User: What is the target, and where is its site?

The target sequence is MQAVAAVTDDQLEAITKAIRCASDPVGVVLFGSQVSGRVDRDSDIDLLIVEQEPFSRHRSRRKRIADIRRRLPKIGIPYDVLLYATEEVDRWRDARNHVIARALREGRVLYGEGA

The starting minibinder, of 82 residues, is MFTIWDVAYDDKKGVVNLALKDEDGAIYASAAANVPLTKPEEIEVEVEYYDEDDEPVTKTFTVFNEGSALEVAKQIVAKINQ

The two are predicted to dock like this:
């Protein structure tokens, strides 16, 4: 068993299921080192989760991230969760170096619409 | 309070793109416009970000452009955290 923090396909399926149970995503995208193949012991699981409805004081991004994180499988690899509405993704998808655009360009779609 | 999770510069548009991490590990996209990283100078940058109530805000900050997107971003985050 390798001591690297590489996520498996079975783990990605469990992650996707947990996100779909905790939220109503239109898309889930894995990006960062888990996709690039330069995984080391400090590599995180970088997730872009897209929901249709905008966030506001009545629909808190922070609370929804907390709910999602509580449901994610405990596999010993830390998560970075980026949660955005479709209008935010649409705003940034064509930006050259924006984190959302990089995730969409370089990421692996786990569920729904990525790019 | 926010910390910097990622910084990238769009040299065609003069925009510093930021990803900011709050105390709970939530990550927010942000951007600072009008950042010409060509020479050291005092500049006014228009920054779009999310406040602690998850409300979008746009504010103008005065920062010193040291020619590095990361150093500009650090000043912006320091002002956001005030």
């Amino acid at each position: 068993m390798q001591a690297v923090a590489a996520v498996t396909d079975d783990q990605l399926e469990a992650i996707t299921k947990a996100i779909r149970c905790a939220s109503d995503p239109v898309g889930v995208v894995l990006f960062g080192s888990q996709v690039s193949g330069r995984v080391d012991r400090d590599s995180d699981i970088d997730l872009l989760i897209v929901e249709q409805e905008p966030f506001s004081r009545h629909r808190s991004r922070r609370k929804r991230i907390a709910d999602i994180r509580r449901r994610l499988p405990k596999i010993g690899i830390p998560y970075d969760v980026l949660l955005y509405a479709t209008e935010e993704v649409d705003r940034w998808r064509d930006a050259r170096n924006h984190v959302i655009a990089r995730a969409l360009r370089e990421g692996r779609v786990l569920y729904g619409e990525g790019a | 309070m926010f910390t910097i999770w990622d910084v990238a510069y769009d040299d065609k548009k003069g925009v510093v793109n930021l990803a900011l991490k709050d105390e709970d590990g939530a990550i927010y996209a942000s951007a600072a416009a009008n950042v010409p990283l060509t020479k050291p100078e005092e500049i006014e940058v228009e920054v779009e970000y999310y406040d602690e109530d998850d409300e979008p805000v746009t504010k103008t900050f005065t920062v010193f452009n040291e020619g590095s997107a990361l150093e500009v971003a650090k000043q912006i985050v320091a002002k956001i955290n005030q």

Model: The target is a bacterial protein containing a nucleotidyltransferase domain. Its site spans strands, helices and loops, mixing hydrophobic and acidic side chains with many arginines. All structures and binding outcomes here are computed predictions, judged by a model's score for the interface, not measurements.

User: What does Asp11Glu do in the binder?

Model: Asp11 sits in a loop, with no assignable contacts because the starting design has no reliable pose. The score is essentially unchanged. The longer acid leaves the pose uncertain, and the starting design remains the parent sequence, on which the next variant is built.

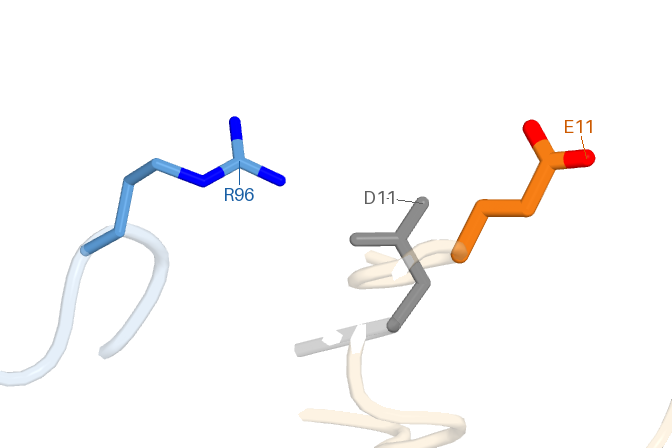
Asp11Glu is shown near target Arg96, with the old side chain gray, the new one orange and the target blue. These views use one predicted model apiece and draw its polar contacts as dashes; some don't hold up in repeat predictions, and the text doesn't count them.

User: What about Asn17Tyr?

Model: Asn17, in the binder's second strand, likewise has no defined partners. This variant is superior by the score and becomes the parent sequence. A credible pose emerges, with Tyr17 against target Trp92, Ala95 and His98. Its broad ring probably covers this partly aromatic patch better than a small amide can.

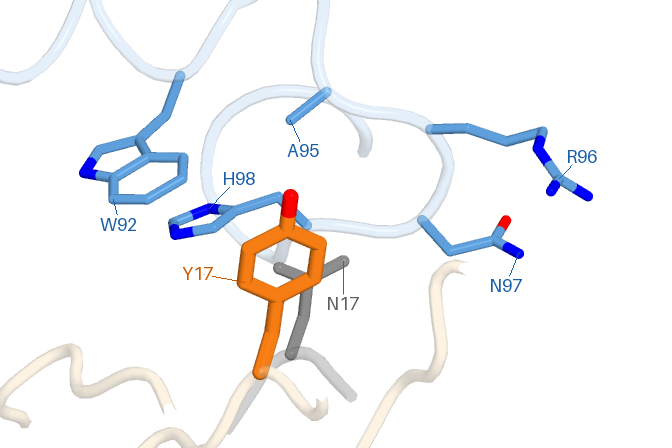
Asn17Tyr is shown with target Trp92, Ala95, Arg96, Asn97 and His98.

User: How does Gly25Ala fare?

Model: Gly25, in the third strand, shares a backbone hydrogen bond with target Val81. The variant scores about level and is not kept. Ala25 has no consistent contact, and the interface rearranges: among other changes, binder Asp22 gains a salt bridge to target Arg62 while binder Lys21 loses one to target Asp80. Gains and losses may cancel.

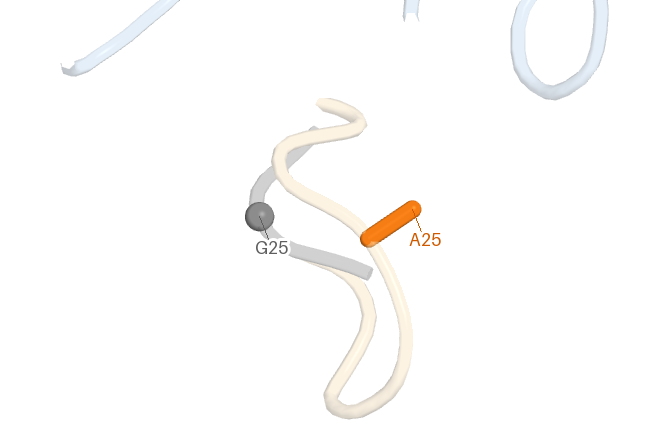
Gly25Ala is shown with the old binder laid onto the new pose and no target residue near enough to draw.

User: And Tyr28Lys?

Model: Tyr28, also in the third strand, rests against target Arg61. By the score, lysine is far inferior. The binder can no longer be placed reliably, perhaps because it loses ring packing and brings a positive charge toward the target's arginines.

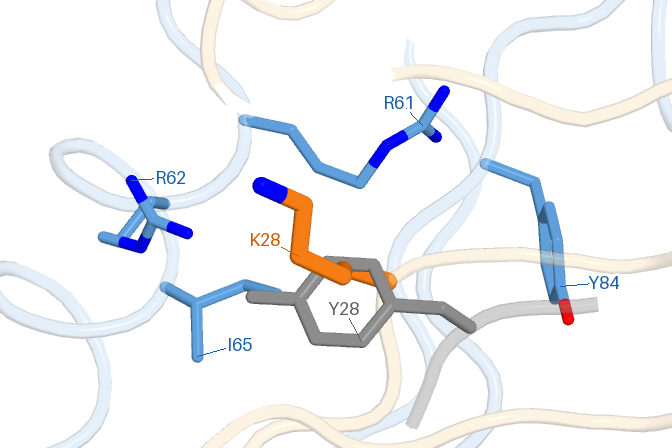
Tyr28Lys is shown with target Arg61, Arg62, Ile65 and Tyr84.

User: What happens with Glu55Gln?

Model: Glu55, in the fifth strand, hydrogen bonds to the backbone of target Arg57. The score hardly moves, so the parent sequence stays. Gln55 only grazes target Ser56 and Arg57. Binder Asp53 loses its backbone bond to Arg57, while binder Asp22 gains a possibly compensating salt bridge to target Arg62.

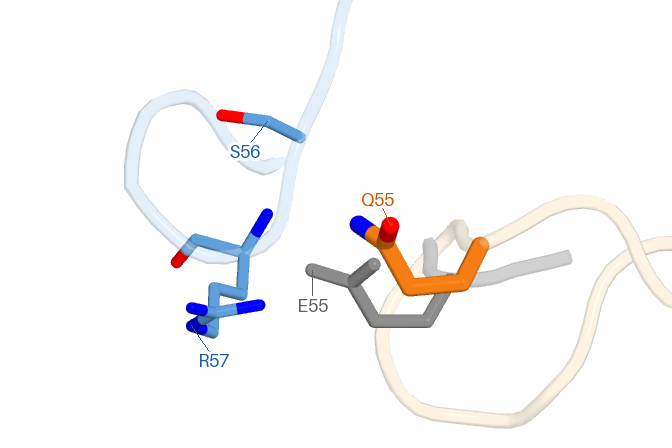
Glu55Gln is shown with target Ser56 and Arg57.

User: What does Tyr17Arg do?

Model: It replaces the ring lying against target Trp92, Ala95 and His98. The result is far inferior by the score, and the pose becomes uncertain. A flexible, charged chain seems a poor match for this patch, especially with target Arg91 and Arg96 nearby.

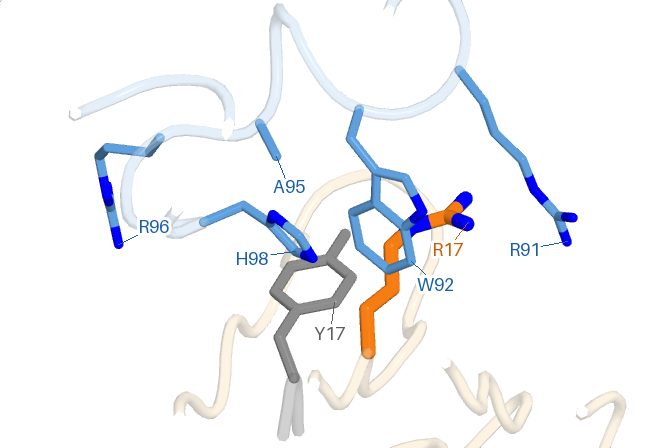
Tyr17Arg is shown with target Arg91, Trp92, Ala95, Arg96 and His98.

User: And Trp5Asn?

Model: Trp5, in the first strand, lies against target Phe31, Asp46 and Asp80 and hydrogen bonds to Asp80. The score rates this variant inferior. No dependable pose remains. Asparagine can donate a hydrogen bond, but probably lacks the indole's reach and packing surface.

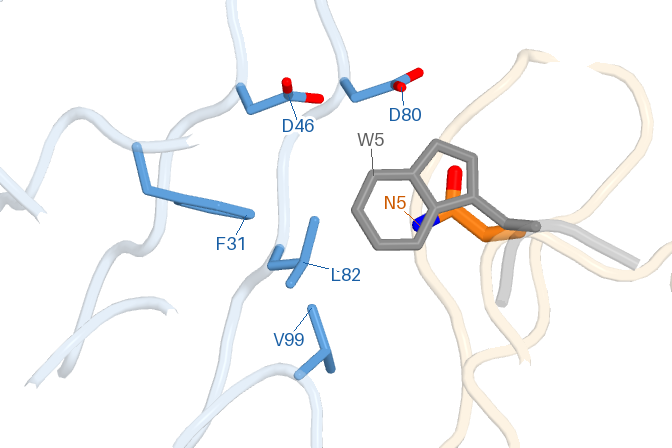
Trp5Asn is shown with target Phe31, Asp46, Asp80, Leu82 and Val99.

User: What does Asp11Glu do with Tyr17 present?

Model: In this parent sequence, Asp11 has no persistent target contact. The variant again scores about the same and is set aside. Glu11 finds no steady partner either, and binder Asp53 loses its backbone bond to target Arg57 at no apparent cost.

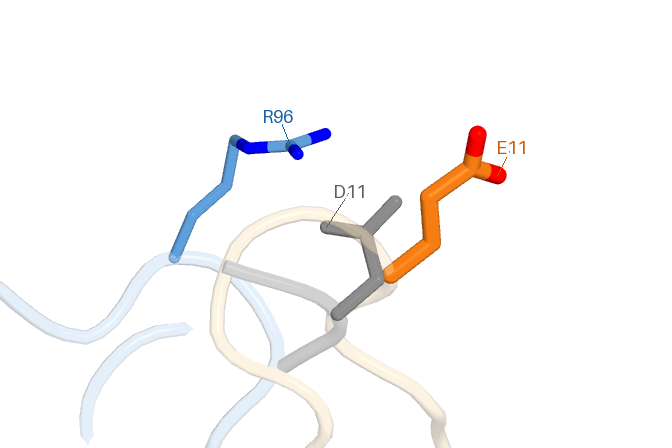
Asp11Glu is shown beside target Arg96.

User: How about Tyr28Glu?

Model: This removes the ring that meets target Arg61. The variant proves far inferior by the score, with no trustworthy pose. An acid might seem suited to nearby arginines, but both charges fare badly here, suggesting that the ring itself matters.

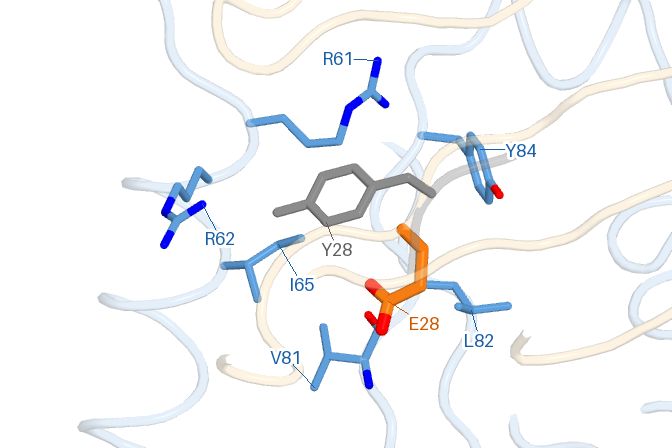
Tyr28Glu is shown with target Arg61, Arg62, Ile65, Val81, Leu82 and Tyr84.

User: What comes of Ala26Gly?

Model: Ala26, in the third strand, touches target Ile65. The outcome is roughly a tie, and alanine stays. Glycine only brushes target Ile65 and Val81. Binder Ser30 replaces Ala29 in hydrogen bonding to target Tyr84, and binder Asp22 and Ala32 reach target Arg62 and Trp92, respectively, perhaps offsetting the lost methyl group.

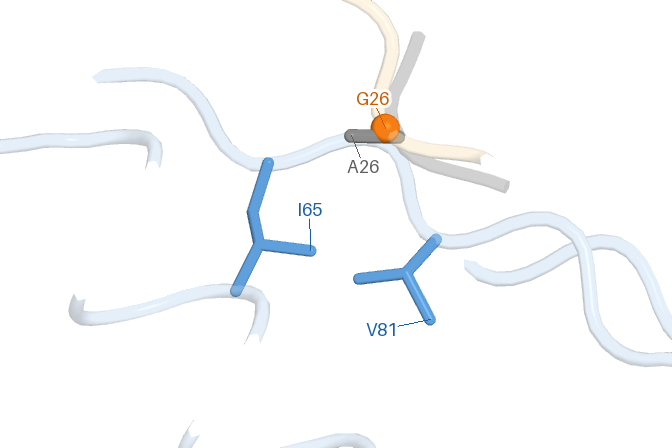
Ala26Gly is shown with target Ile65 and Val81.

User: And Tyr17Leu?

Model: Leucine replaces the ring on target Trp92, Ala95 and His98. It is inferior by the score, and the binder's placement becomes unclear. Taken with asparagine and arginine, this suggests that the patch prefers a flat aromatic surface, and hydrophobicity alone is insufficient.

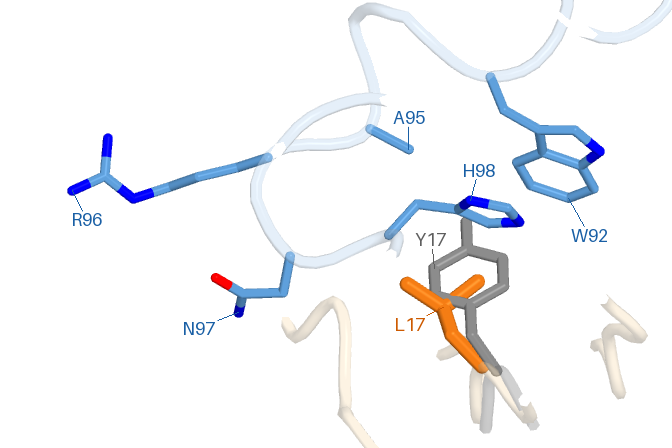
Tyr17Leu is shown with target Trp92, Ala95, Arg96, Asn97 and His98.

User: What does Asp6Ile do?

Model: Asp6, in the first strand, forms a salt bridge with target Arg102. The substitution comes out far inferior by the score. The pose is unresolved, plausibly because isoleucine removes the charge pair and offers no polar interaction in return.

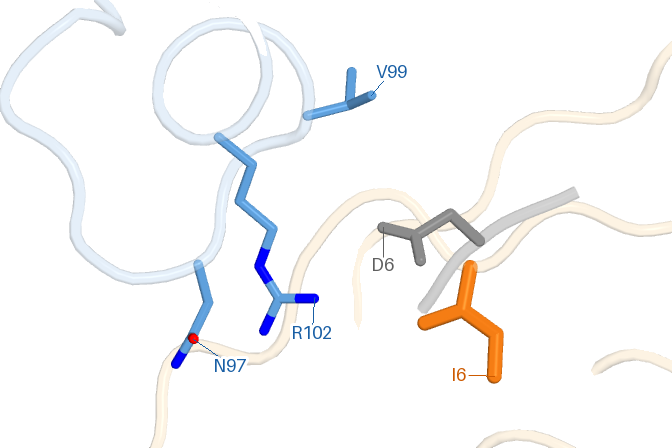
Asp6Ile is shown with target Asn97, Val99 and Arg102.

User: How does Asp24Asn compare?

Model: Asp24, in a loop, hydrogen bonds through its backbone to target Arg69. The score is about even, leaving the parent sequence in place. Asn24 keeps that bond, which presumably needs no side-chain charge.

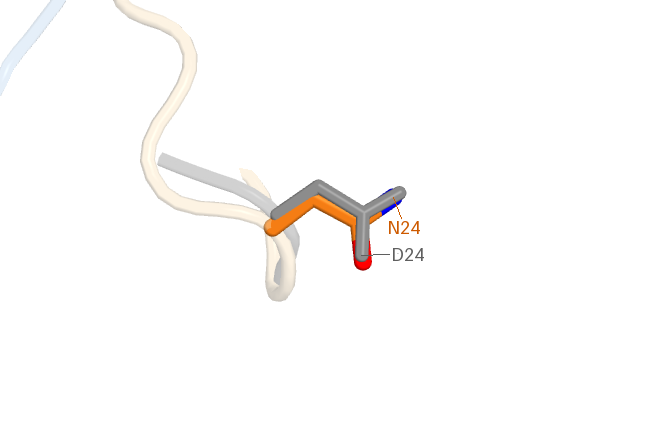
Asp24Asn is shown with no target residue close enough to draw.

User: What about Glu52Trp?

Model: The backbone of loop residue Glu52 hydrogen bonds to target Arg62. This variant scores much like the parent sequence and is not adopted. Trp52 merely skims Arg62, and binder Asp53 loses its backbone bond to target Arg57. The large ring apparently finds little to pack against.

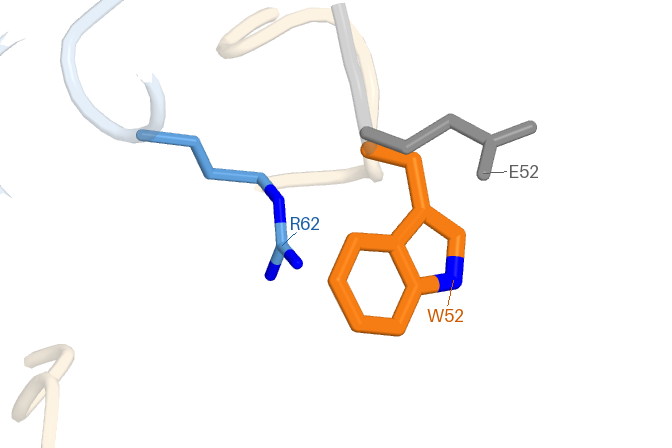
Glu52Trp is shown beside target Arg62.

User: And Ala29Leu?

Model: Ala29, in the third strand, touches target Tyr84 and hydrogen bonds to it through the binder backbone. By the score, this variant is far superior, and it becomes the parent sequence. Leu29 keeps both interactions and also reaches target His98 and Ile100, while binder Asp10 gains contact with target Arg96. The larger hydrophobic side chain probably fills space that alanine leaves empty.

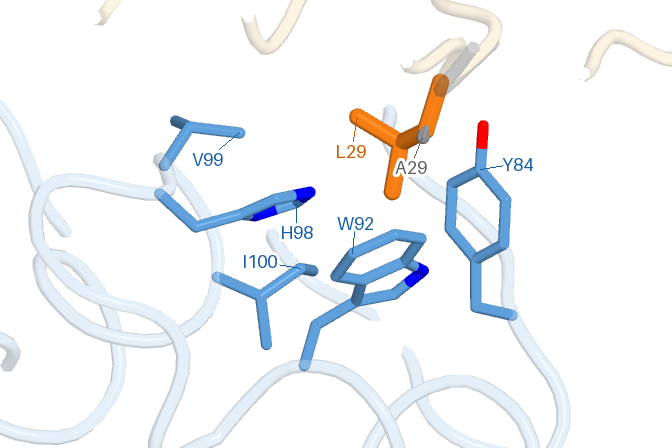
Ala29Leu is shown with target Tyr84, Trp92, His98, Val99 and Ile100.

User: What happens with Glu48Gln?

Model: Glu48, in the fourth strand, makes a salt bridge with target Arg91. Glutamine is inferior by the score. It still hydrogen bonds to Arg91 and is similar in size, so the missing negative charge is the likely cause.

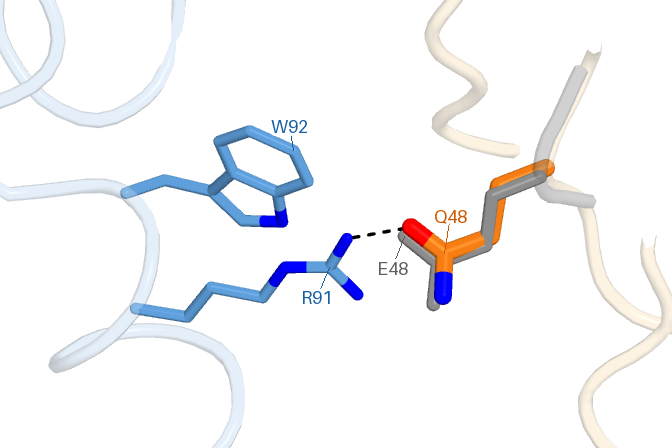
Glu48Gln is shown with target Arg91 and Trp92.

User: How does Asp24Glu fare?

Model: In the current parent sequence, Asp24 makes only glancing contact with target Arg69. The score shows no real change, so aspartate stays. Glu24 adds a salt bridge to target Arg62 and a backbone hydrogen bond to Arg69. These contacts do not explain the lack of gain.

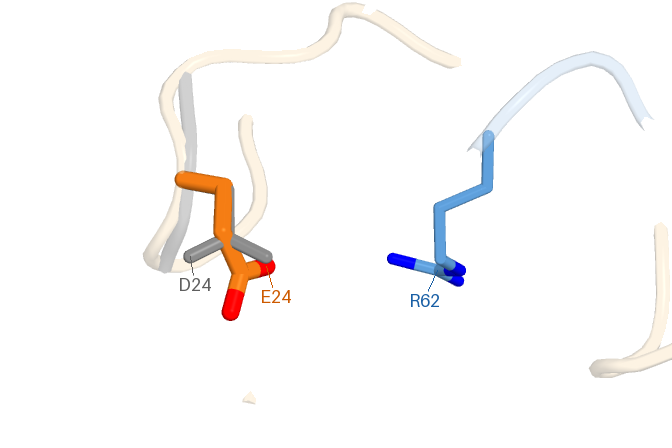
Asp24Glu is shown beside target Arg62.

User: What about Tyr28Gln?

Model: Tyr28 now hydrogen bonds to target Arg62. The score marks the variant as inferior. Gln28 scarcely meets target Tyr84. Binder Leu29 gains contact with target Val99, but binder Ile27 loses its packing and backbone bond with target Val81. Tyrosine may help seat this strand in a way that lysine, glutamate and glutamine cannot.

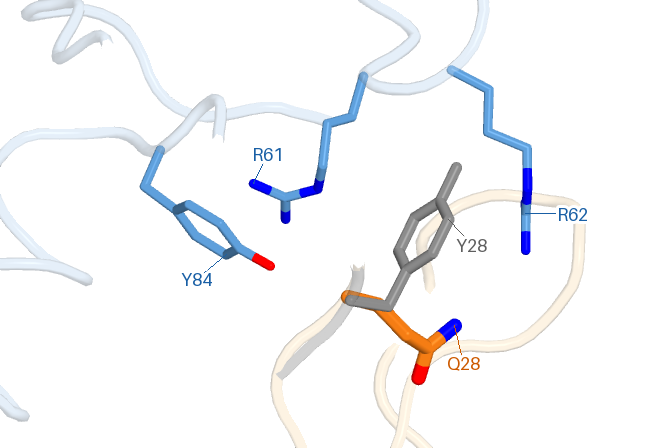
Tyr28Gln is shown with target Arg61, Arg62 and Tyr84.

User: And Asp6Tyr?

Model: Asp6 still pairs with target Arg102. The variant is on a par by the score and is not carried forward. Tyr6 hydrogen bonds to the backbone of target Asn97 and lies against His98 and Val99. These contacts may replace the salt bridge where isoleucine cannot, although the two substitutions are made in different parent sequences.

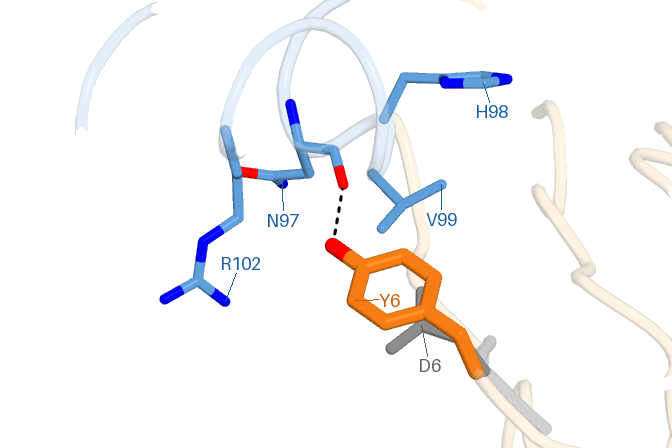
Asp6Tyr is shown with target Asn97, His98, Val99 and Arg102.

User: Which design is best overall?

Model: Asn17Tyr+Ala29Leu, which is far superior to the start by the score and has a confidently predicted interface.

Its sequence is MFTIWDVAYDDKKGVVYLALKDEDGAIYLSAAANVPLTKPEEIEVEVEYYDEDDEPVTKTFTVFNEGSALEVAKQIVAKINQ

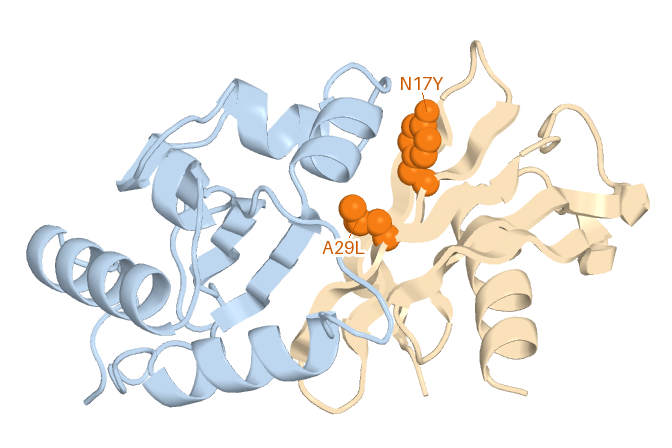
The whole complex is shown with the target pale blue, the binder pale orange and the Asn17Tyr+Ala29Leu side chains as orange spheres.

User: What does this target want from a binder?

Model: The predictions favor large packing side chains on the binder's strands: an aromatic at 17 against target Trp92, Ala95 and His98, and leucine at 29 against target Tyr84, His98 and Ile100. They also favor tryptophan at 5 by target Phe31 and Asp80, and tyrosine at 28, beside the backbone pairing of binder Ile27 with target Val81.

Around this core, they prefer an acid at 48 for target Arg91. Position 6 accepts aspartate for target Arg102, or tyrosine with its alternative contacts.

They disfavor trading the interface rings for charged or smaller side chains, neutralizing position 48, and placing isoleucine at 6. The substitutions tried at 11, 24, 25, 26, 52 and 55 make little difference to predicted binding, even when they add a salt bridge.